# Reading an antibody interface with an HPr domain, swap by swap

The starting design is an antibody Fv whose loops lie across the helices and adjoining loops of a bacterial HPr domain-containing protein. Every structure and binding outcome here is computed, not measured.

Target: MTRPARPRARGVVRQTLVIQNVSGLHARAAAKLVQLCEKYKSSIKLIRGRSSANAKSIMGVMMLEAARGARLTVVARGADASPCVRAIARLIDGKFGEAK

Starting design: VH: EVQLVESGGGLVQPGGSLRLSCAASGFTISNYIMNWVRQAPGKGLEWVGEISSGRTSYTTHYAESVKGRFTISRDDSKNSLYLQMNSLKTEDTAVYYCARDYVEWESLSKGHIVMDPWGQGTTVTVSS VL: DIVMTQTPLSLSVTPGQPASISCKSSQSILLADGNYSLNWVLQKPGQSPQRLIYEASNRYSGVPDRFSGSGSGTDFTLKISRVEAEDVGVYYCMQLFDLPTFGQGTKLEIK

Modelled complex:
Amino acid sequence: MTRPARPRARGVVRQTLVIQNVSGLHARAAAKLVQLCEKYKSSIKLIRGRSSANAKSIMGVMMLEAARGARLTVVARGADASPCVRAIARLIDGKFGEAK
Amino acid sequence: EVQLVESGGGLVQPGGSLRLSCAASGFTISNYIMNWVRQAPGKGLEWVGEISSGRTSYTTHYAESVKGRFTISRDDSKNSLYLQMNSLKTEDTAVYYCARDYVEWESLSKGHIVMDPWGQGTTVTVSS
Amino acid sequence: DIVMTQTPLSLSVTPGQPASISCKSSQSILLADGNYSLNWVLQKPGQSPQRLIYEASNRYSGVPDRFSGSGSGTDFTLKISRVEAEDVGVYYCMQLFDLPTFGQGTKLEIK
Repeated sequence: MTRPARPRARGVVRQTLVIQNVSGLHARAAAKLVQLCEKYKSSIKLIRGRSSANAKSIMGVMMLEAARGARLTVVARGADASPCVRAIARLIDGKFGEAK
Repeated sequence: EVQLVESGGGLVQPGGSLRLSCAASGFTISNYIMNWVRQAPGKGLEWVGEISSGRTSYTTHYAESVKGRFTISRDDSKNSLYLQMNSLKTEDTAVYYCARDYVEWESLSKGHIVMDPWGQGTTVTVSS
Repeated sequence: DIVMTQTPLSLSVTPGQPASISCKSSQSILLADGNYSLNWVLQKPGQSPQRLIYEASNRYSGVPDRFSGSGSGTDFTLKISRVEAEDVGVYYCMQLFDLPTFGQGTKLEIK
């Protein structure tokens, strides 16, 4: 019997995602990320290497300078943290709606 | 045009195993969360499970009714999604659909989660 | 899991008459922006599900405007102002707030 991974059930959700679109986390992609995060009540931190940003701050997100292939760790805290992180994953996996 | 086509359904005895495939065309599954949803004869839709993209370490989640028996996998180089079903029960009899899961944008400030497209379905019958 | 409960489970409607389908979630699916993560899908006879409504009240492109959705709290409604023959099928509410779950479905038939 395969043993599936279990999510943490503490109102804190952490997931590492990889920027997949050619242009990376540029102004348009950052705006989409911020707008999506605003749909959730959770506080959300994005971590790239030694830098971090509030995912609801357009300037903070852009200052991460996350290019294609960059690993972003998403840390969400709150009652809707799990659906929040799943939504962020959908956006990033879908390349922020960009063709490349 | 984006399409999903399921295959691998058939008749199997209780306790048996079966592997379903879902082939995508018109888009690259490597960047999407993919889902399996099933529909028992004369019944409603039931979500079976999901698998994230390869860059998120293929995280999976399953409905309680299938945990420990079903395994979702993907082969991004073949643009394909799989459902391995073990220890099958008669209540697993259903049409199985695959479906893509993503954020769709109407504008820069307006996005929503959508499950689209859906495949045509493949039938699994678990019977003695 | 978020349980979605639809009523009625079956409707028989004279063509041209309205139809109304209710869906209730077992817990909040309200997003911080004031929208609900509630979708409606239609499965026509012999077909796979197709999308109708997102975030409780927004029609997808190509969906006739006789379809409308609404909701508040945990209660949601799909209305068809004038039922046509091509509207026959099973209607599901689906929440995408967390791991997806569906209502039981409402079968719409023409009298």

Numbering runs sequentially along each chain. Binder residues carry a VH or VL label, and the rest belong to the target.

Salt bridges join VH E50 to R86, VH D101 to R90, and VL D33 and VL E55 to K39. VH CDR3 also covers a helical patch around K32 and L91. Each mutant is made from the best design so far, called the parent.

## VH N31Y and VL L31Q

VH N31 touches K95 and shares a backbone hydrogen bond with G94, while VL L31 rests against Y40. How do these swaps affect recognition?

Prediction: Recognition suffers badly.

No reliable binding pose emerges. Tyrosine may crowd the target loop, or glutamine may suit Y40's ring less well than leucine.

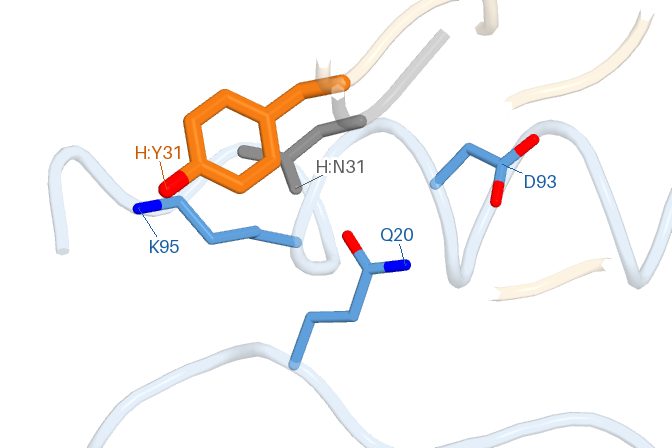
VH N31Y, with the old side chain gray, the new one orange, and target residues Q20, D93 and K95 blue. Dashes in these pictures mark polar contacts in a single prediction; the description keeps to bonds found in a majority of the models.

## VH R55K and VH D101E

VH R55 touches Q20, and VH D101 pairs with R90. Are these charge-preserving swaps a good idea?

Prediction: A bad idea, as modelled binding drops sharply.

The antibody's placement becomes uncertain. Glutamate's extra length may upset the R90 salt bridge, though the lysine could also contribute.

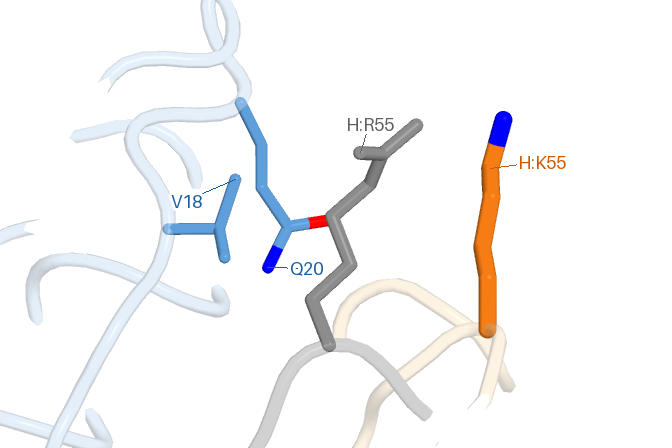
VH R55K near V18 and Q20, with the mutant laid onto the parent's pose.

## VH W105D and VH L108E

VH W105 lies against K32 and L91, and VH L108 against R28 and K32. Where does this mutant land relative to the parent?

Prediction: Below it.

There is no dependable pose to inspect. Despite the nearby positive charges, acids probably cannot replace the packing against leucine and the hydrocarbon stems of lysine and arginine.

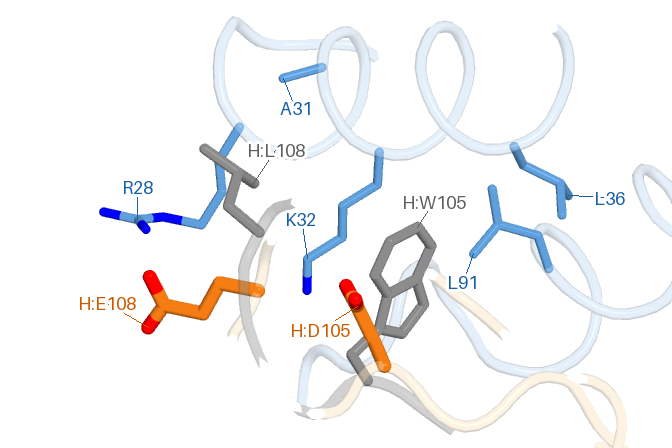
VH W105D and VH L108E with R28, A31, K32, L36 and L91.

## VH Y102H and VL D98E

VH Y102 grazes R90, and VL D98 makes a backbone hydrogen bond to R86. Do these swaps impair binding?

Prediction: Yes, binding is expected to weaken.

The complex is too uncertain to show why, and neither old contact offers an obvious explanation.

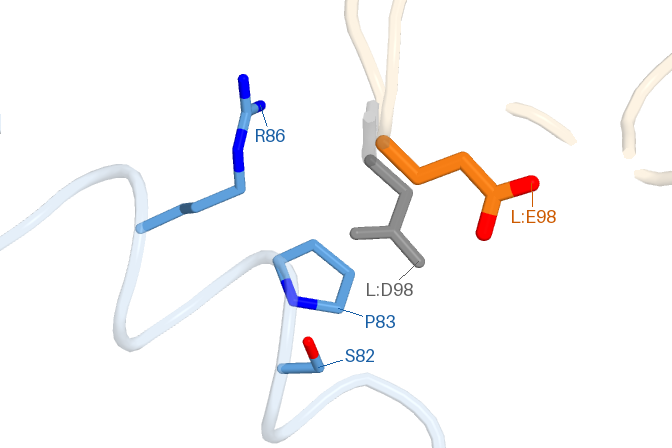
VL D98E beside S82, P83 and R86.

## VH I33R, VH S53H and VL F97Y

VH I33 contacts R90, VH S53 hydrogen-bonds to D93, and VL F97 sits on P83. Is there any binding benefit?

Prediction: Yes, a predicted benefit, and this mutant becomes the parent.

VH R33 keeps the R90 contact and hydrogen-bonds to the backbone of R86, despite the like charges nearby. VH H53 touches Q20 and D93, with a backbone hydrogen bond to the latter, and VL Y97 stays on P83. The added contacts may outweigh the repulsion, but no single swap can take the credit.

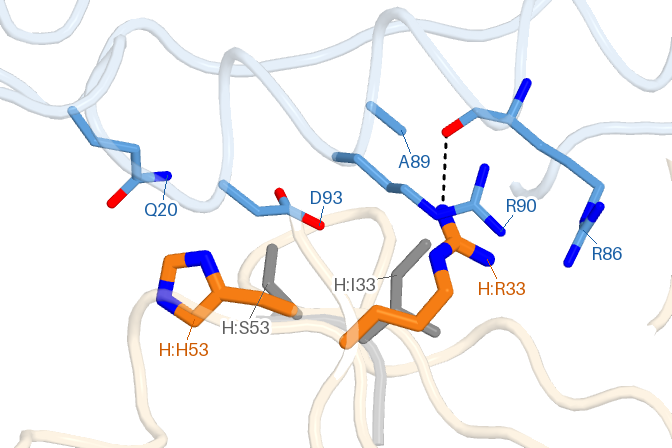
VH I33R and VH S53H with Q20, R86, A89, R90 and D93.

## VH N31V, VH R55F and VL E55Q

VH N31 meets G94 and K95, VH R55 now leans on V18, and VL E55 pairs with K39. What happens to recognition?

Prediction: It deteriorates severely.

No convincing arrangement appears. Neutralizing a partner of K39 is one plausible cost, and replacing polar VH residues with greasy ones is another.

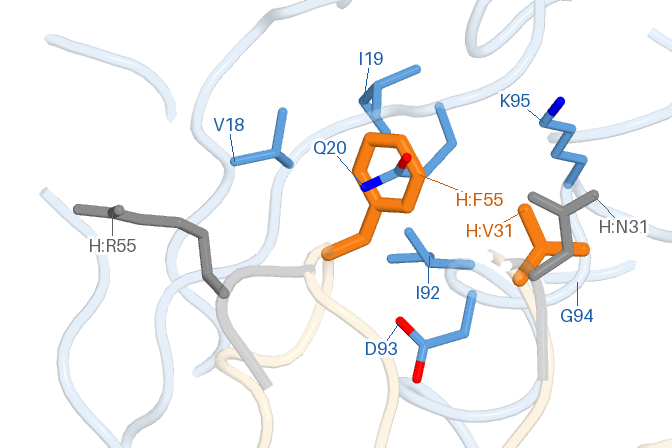
VH R55F and VH N31V near V18, Q20, G94 and K95, overlaid on the parent's pose.

## VH R33T, VH S52G and VH D101K

VH R33 contacts R86 and R90, VH S52 brushes D93, and VH D101 forms its salt bridge with R90. Good idea or bad?

Prediction: Bad, with a steep fall in computed binding.

The pose is unresolved. A likely problem is that lysine puts a positive charge where R90 had an acidic partner, although the other swaps may matter too.

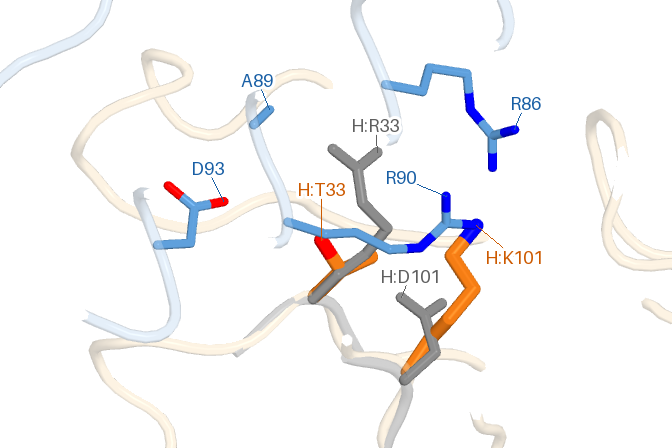
VH R33T and VH D101K near R86, A89, R90 and D93, overlaid on the parent's pose.

## VH D101Q, VH S109Y and VL Y97D

VH D101 pairs with R90, VH S109 just reaches Q35, and VL Y97 covers P83. How does this mutant rank against the parent?

Prediction: Far below it.

The antibody cannot be placed reliably. Removing both the charge facing R90 and the ring over P83 could explain this, while the new tyrosine's role is unclear.

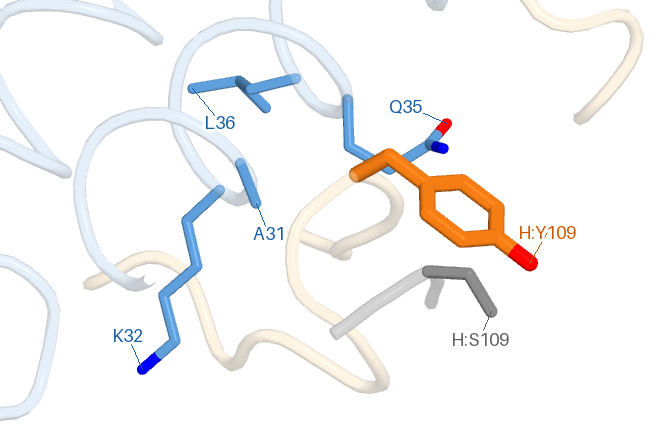
VH S109Y near A31, K32, Q35 and L36, overlaid on the parent's pose.

## VH T56S and VL Y97V

VH T56 has no consistent target contact, whereas VL Y97 rests on P83. Does trimming them hurt binding?

Prediction: Yes, modelled binding is greatly impaired.

No trustworthy pose results. Suspicion falls mainly on the valine, since aromatic rings stack well against proline, but the serine is not tested separately.

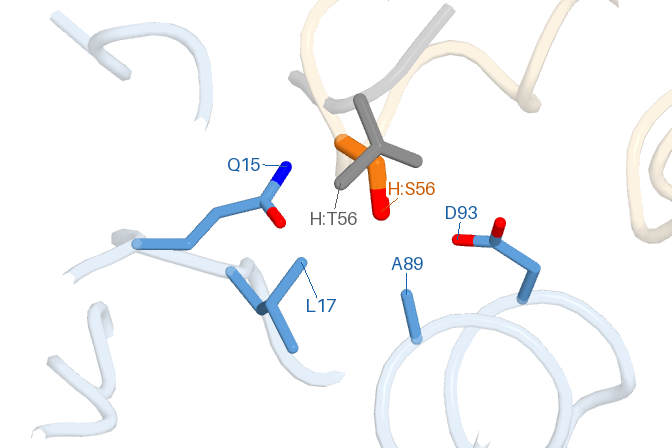
VH T56S with Q15, L17, A89 and D93, overlaid on the parent's pose.

## VH R55V, VH T59F and VL D98Y

VH R55 touches V18, VH T59 skims Q15, and VL D98 holds R86 through a salt bridge and a backbone hydrogen bond. Is anything gained for binding?

Prediction: No, the combination is a predicted liability.

VH V55 scarcely reaches Q20, VH F59 settles against Q15, and VL Y98 spreads over S82, P83 and R86. The new packing apparently fails to repay the lost polar bonds to R86.

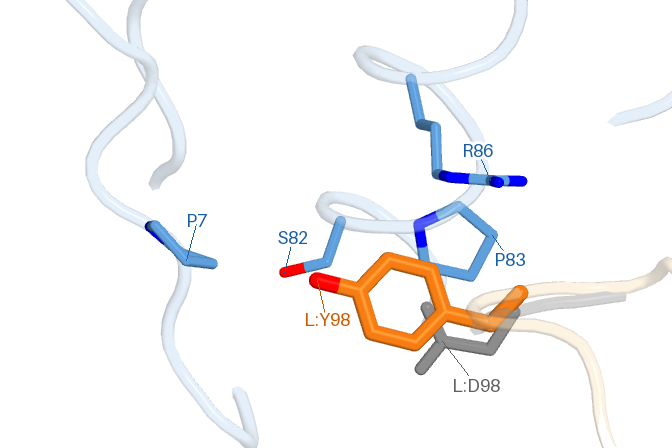
VL D98Y with P7, S82, P83 and R86.

## VH R55N and VH S109T

VH R55 lies against strand residue V18, and VH S109 lightly touches Q35. How does recognition respond?

Prediction: It improves, and both swaps carry forward.

VH N55 contacts L17 and V18 and hydrogen-bonds to the V18 backbone. VH T109 still only grazes Q35, and VL D98 loses its backbone hydrogen bond to R86. A short amide may suit the strand's edge, though its effect is not isolated.

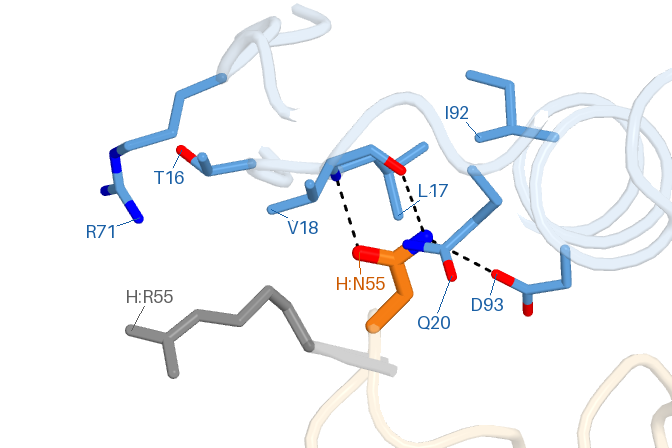
VH R55N with T16, L17, V18, Q20 and D93.

## VH W105F and VH G111M

VH W105 touches K32, Q35 and L91, while VH G111 offers only a backbone hydrogen bond to K39. Is this pair a good idea?

Prediction: A good idea. Predicted affinity rises, making this the new parent.

VH F105 nestles among K32, L91, F96 and G97. VH M111 keeps the backbone bond and adds packing against K32, Q35 and L36, and VH L108 gains A31. Together, the smaller ring and flexible methionine probably fill this patch more completely.

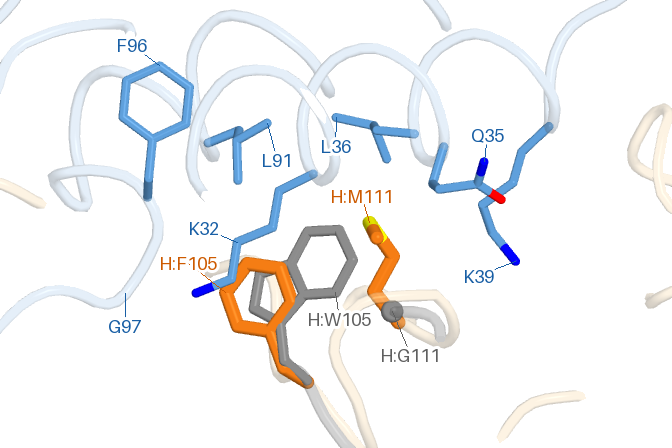
VH W105F and VH G111M with K32, Q35, L36, K39, L91, F96 and G97.

## VL L31P and VL P100A

VL L31 rests against K39 and Y40, and VL P100 has a glancing contact with R86. Where does this mutant stand?

Prediction: Far below the parent.

VL P31 keeps K39, but both it and VL A32 lose Y40. VL A100 has no lasting contact, and VH M111 loses its Q35 packing and K39 hydrogen bond. Proline may distort VL CDR1, a cost that a new backbone hydrogen bond from VL L96 to R90 does not appear to offset.

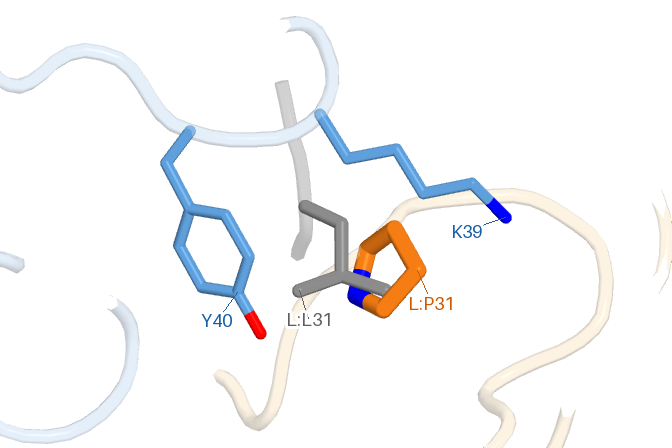
VL L31P beside K39 and Y40.

## VL E55Y and VL Y97W

VL E55 forms a salt bridge with K39, and VL Y97 covers P83. Do the larger side chains impair binding?

Prediction: No, computed binding stays about the same. The parent is kept.

VL Y55 hydrogen-bonds to K39, and VL W97 reaches D80 as well as P83. VH N55, bonded to Q20 in this parent, shifts to L17, V18 and D93, while VH L108 loses A31 and K32. The gains and losses seem to cancel.

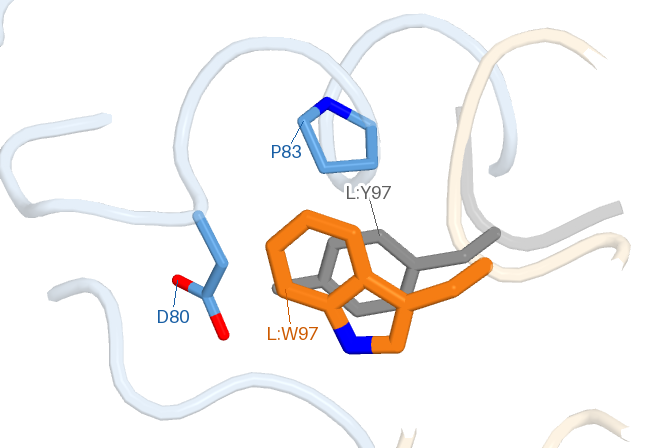
VL Y97W beside D80 and P83.

## VH H53R, VH N55S and VH F105Q

VH H53 touches D93, VH N55 hydrogen-bonds to Q20, and VH F105 contacts K32, L91, F96 and G97. Any benefit from these swaps?

Prediction: None. They are expected to be a major liability.

Hydrogen bonds form from VH R53 to Q20 and D93, VH S55 to V18 and D93, and VH Q105 to K32, and VH R33 gains a salt bridge with D93. However, VH Q105 misses L91, F96 and G97, neighboring CDR3 packing thins, and VH R53 approaches the positive K95. The polar gains probably cannot cover these costs.

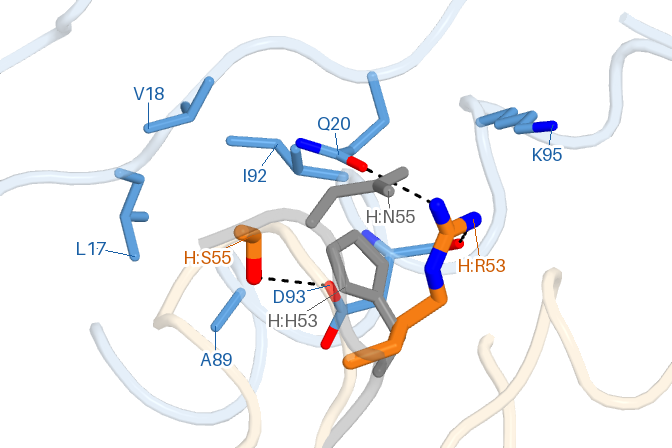
VH N55S and VH H53R near V18, Q20, I92, D93 and K95, with the parent laid onto the mutant's pose.

## What this target wants

The best design carries VH I33R, VH S53H, VH R55N, VH W105F, VH S109T, VH G111M and VL F97Y. It ranks far above the start, with a confidently predicted interface.

Final design: VH: EVQLVESGGGLVQPGGSLRLSCAASGFTISNYRMNWVRQAPGKGLEWVGEISHGNTSYTTHYAESVKGRFTISRDDSKNSLYLQMNSLKTEDTAVYYCARDYVEFESLTKMHIVMDPWGQGTTVTVSS VL: DIVMTQTPLSLSVTPGQPASISCKSSQSILLADGNYSLNWVLQKPGQSPQRLIYEASNRYSGVPDRFSGSGSGTDFTLKISRVEAEDVGVYYCMQLYDLPTFGQGTKLEIK

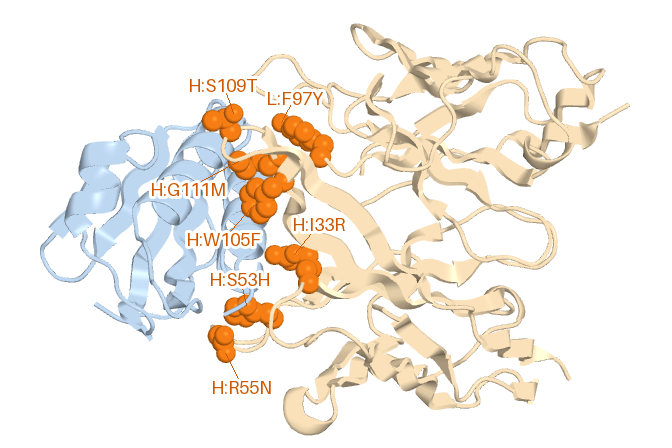
The final complex, with the target pale blue, the binder pale orange, and side chains that differ from the start as orange spheres.

The predictions favor acids facing the target's charged anchors: VH D101 for R90, VH E50 and VL D98 for R86, and VL D33 and VL E55 for K39. Tyrosine is tolerated at VL 55, at least alongside VL W97.

Around K32 and L91, they favor hydrophobic packing from VH F105, VH L108 and VH M111. They also prefer an aromatic ring at VL 97 over P83 and leucine at VL 31 against Y40. Polar VH N31, VH H53 and VH N55 suit the edge near Q20, D93 and G94, with VH R33 accommodated beside R86 and R90.

Because every mutant combines swaps, lessons about single positions remain inferences. Still, the predictions argue against replacing VH D101 or VL D98, even with glutamate, removing the ring at VL 97, putting proline at VL 31, or trading the packing at VH 105 for a polar side chain.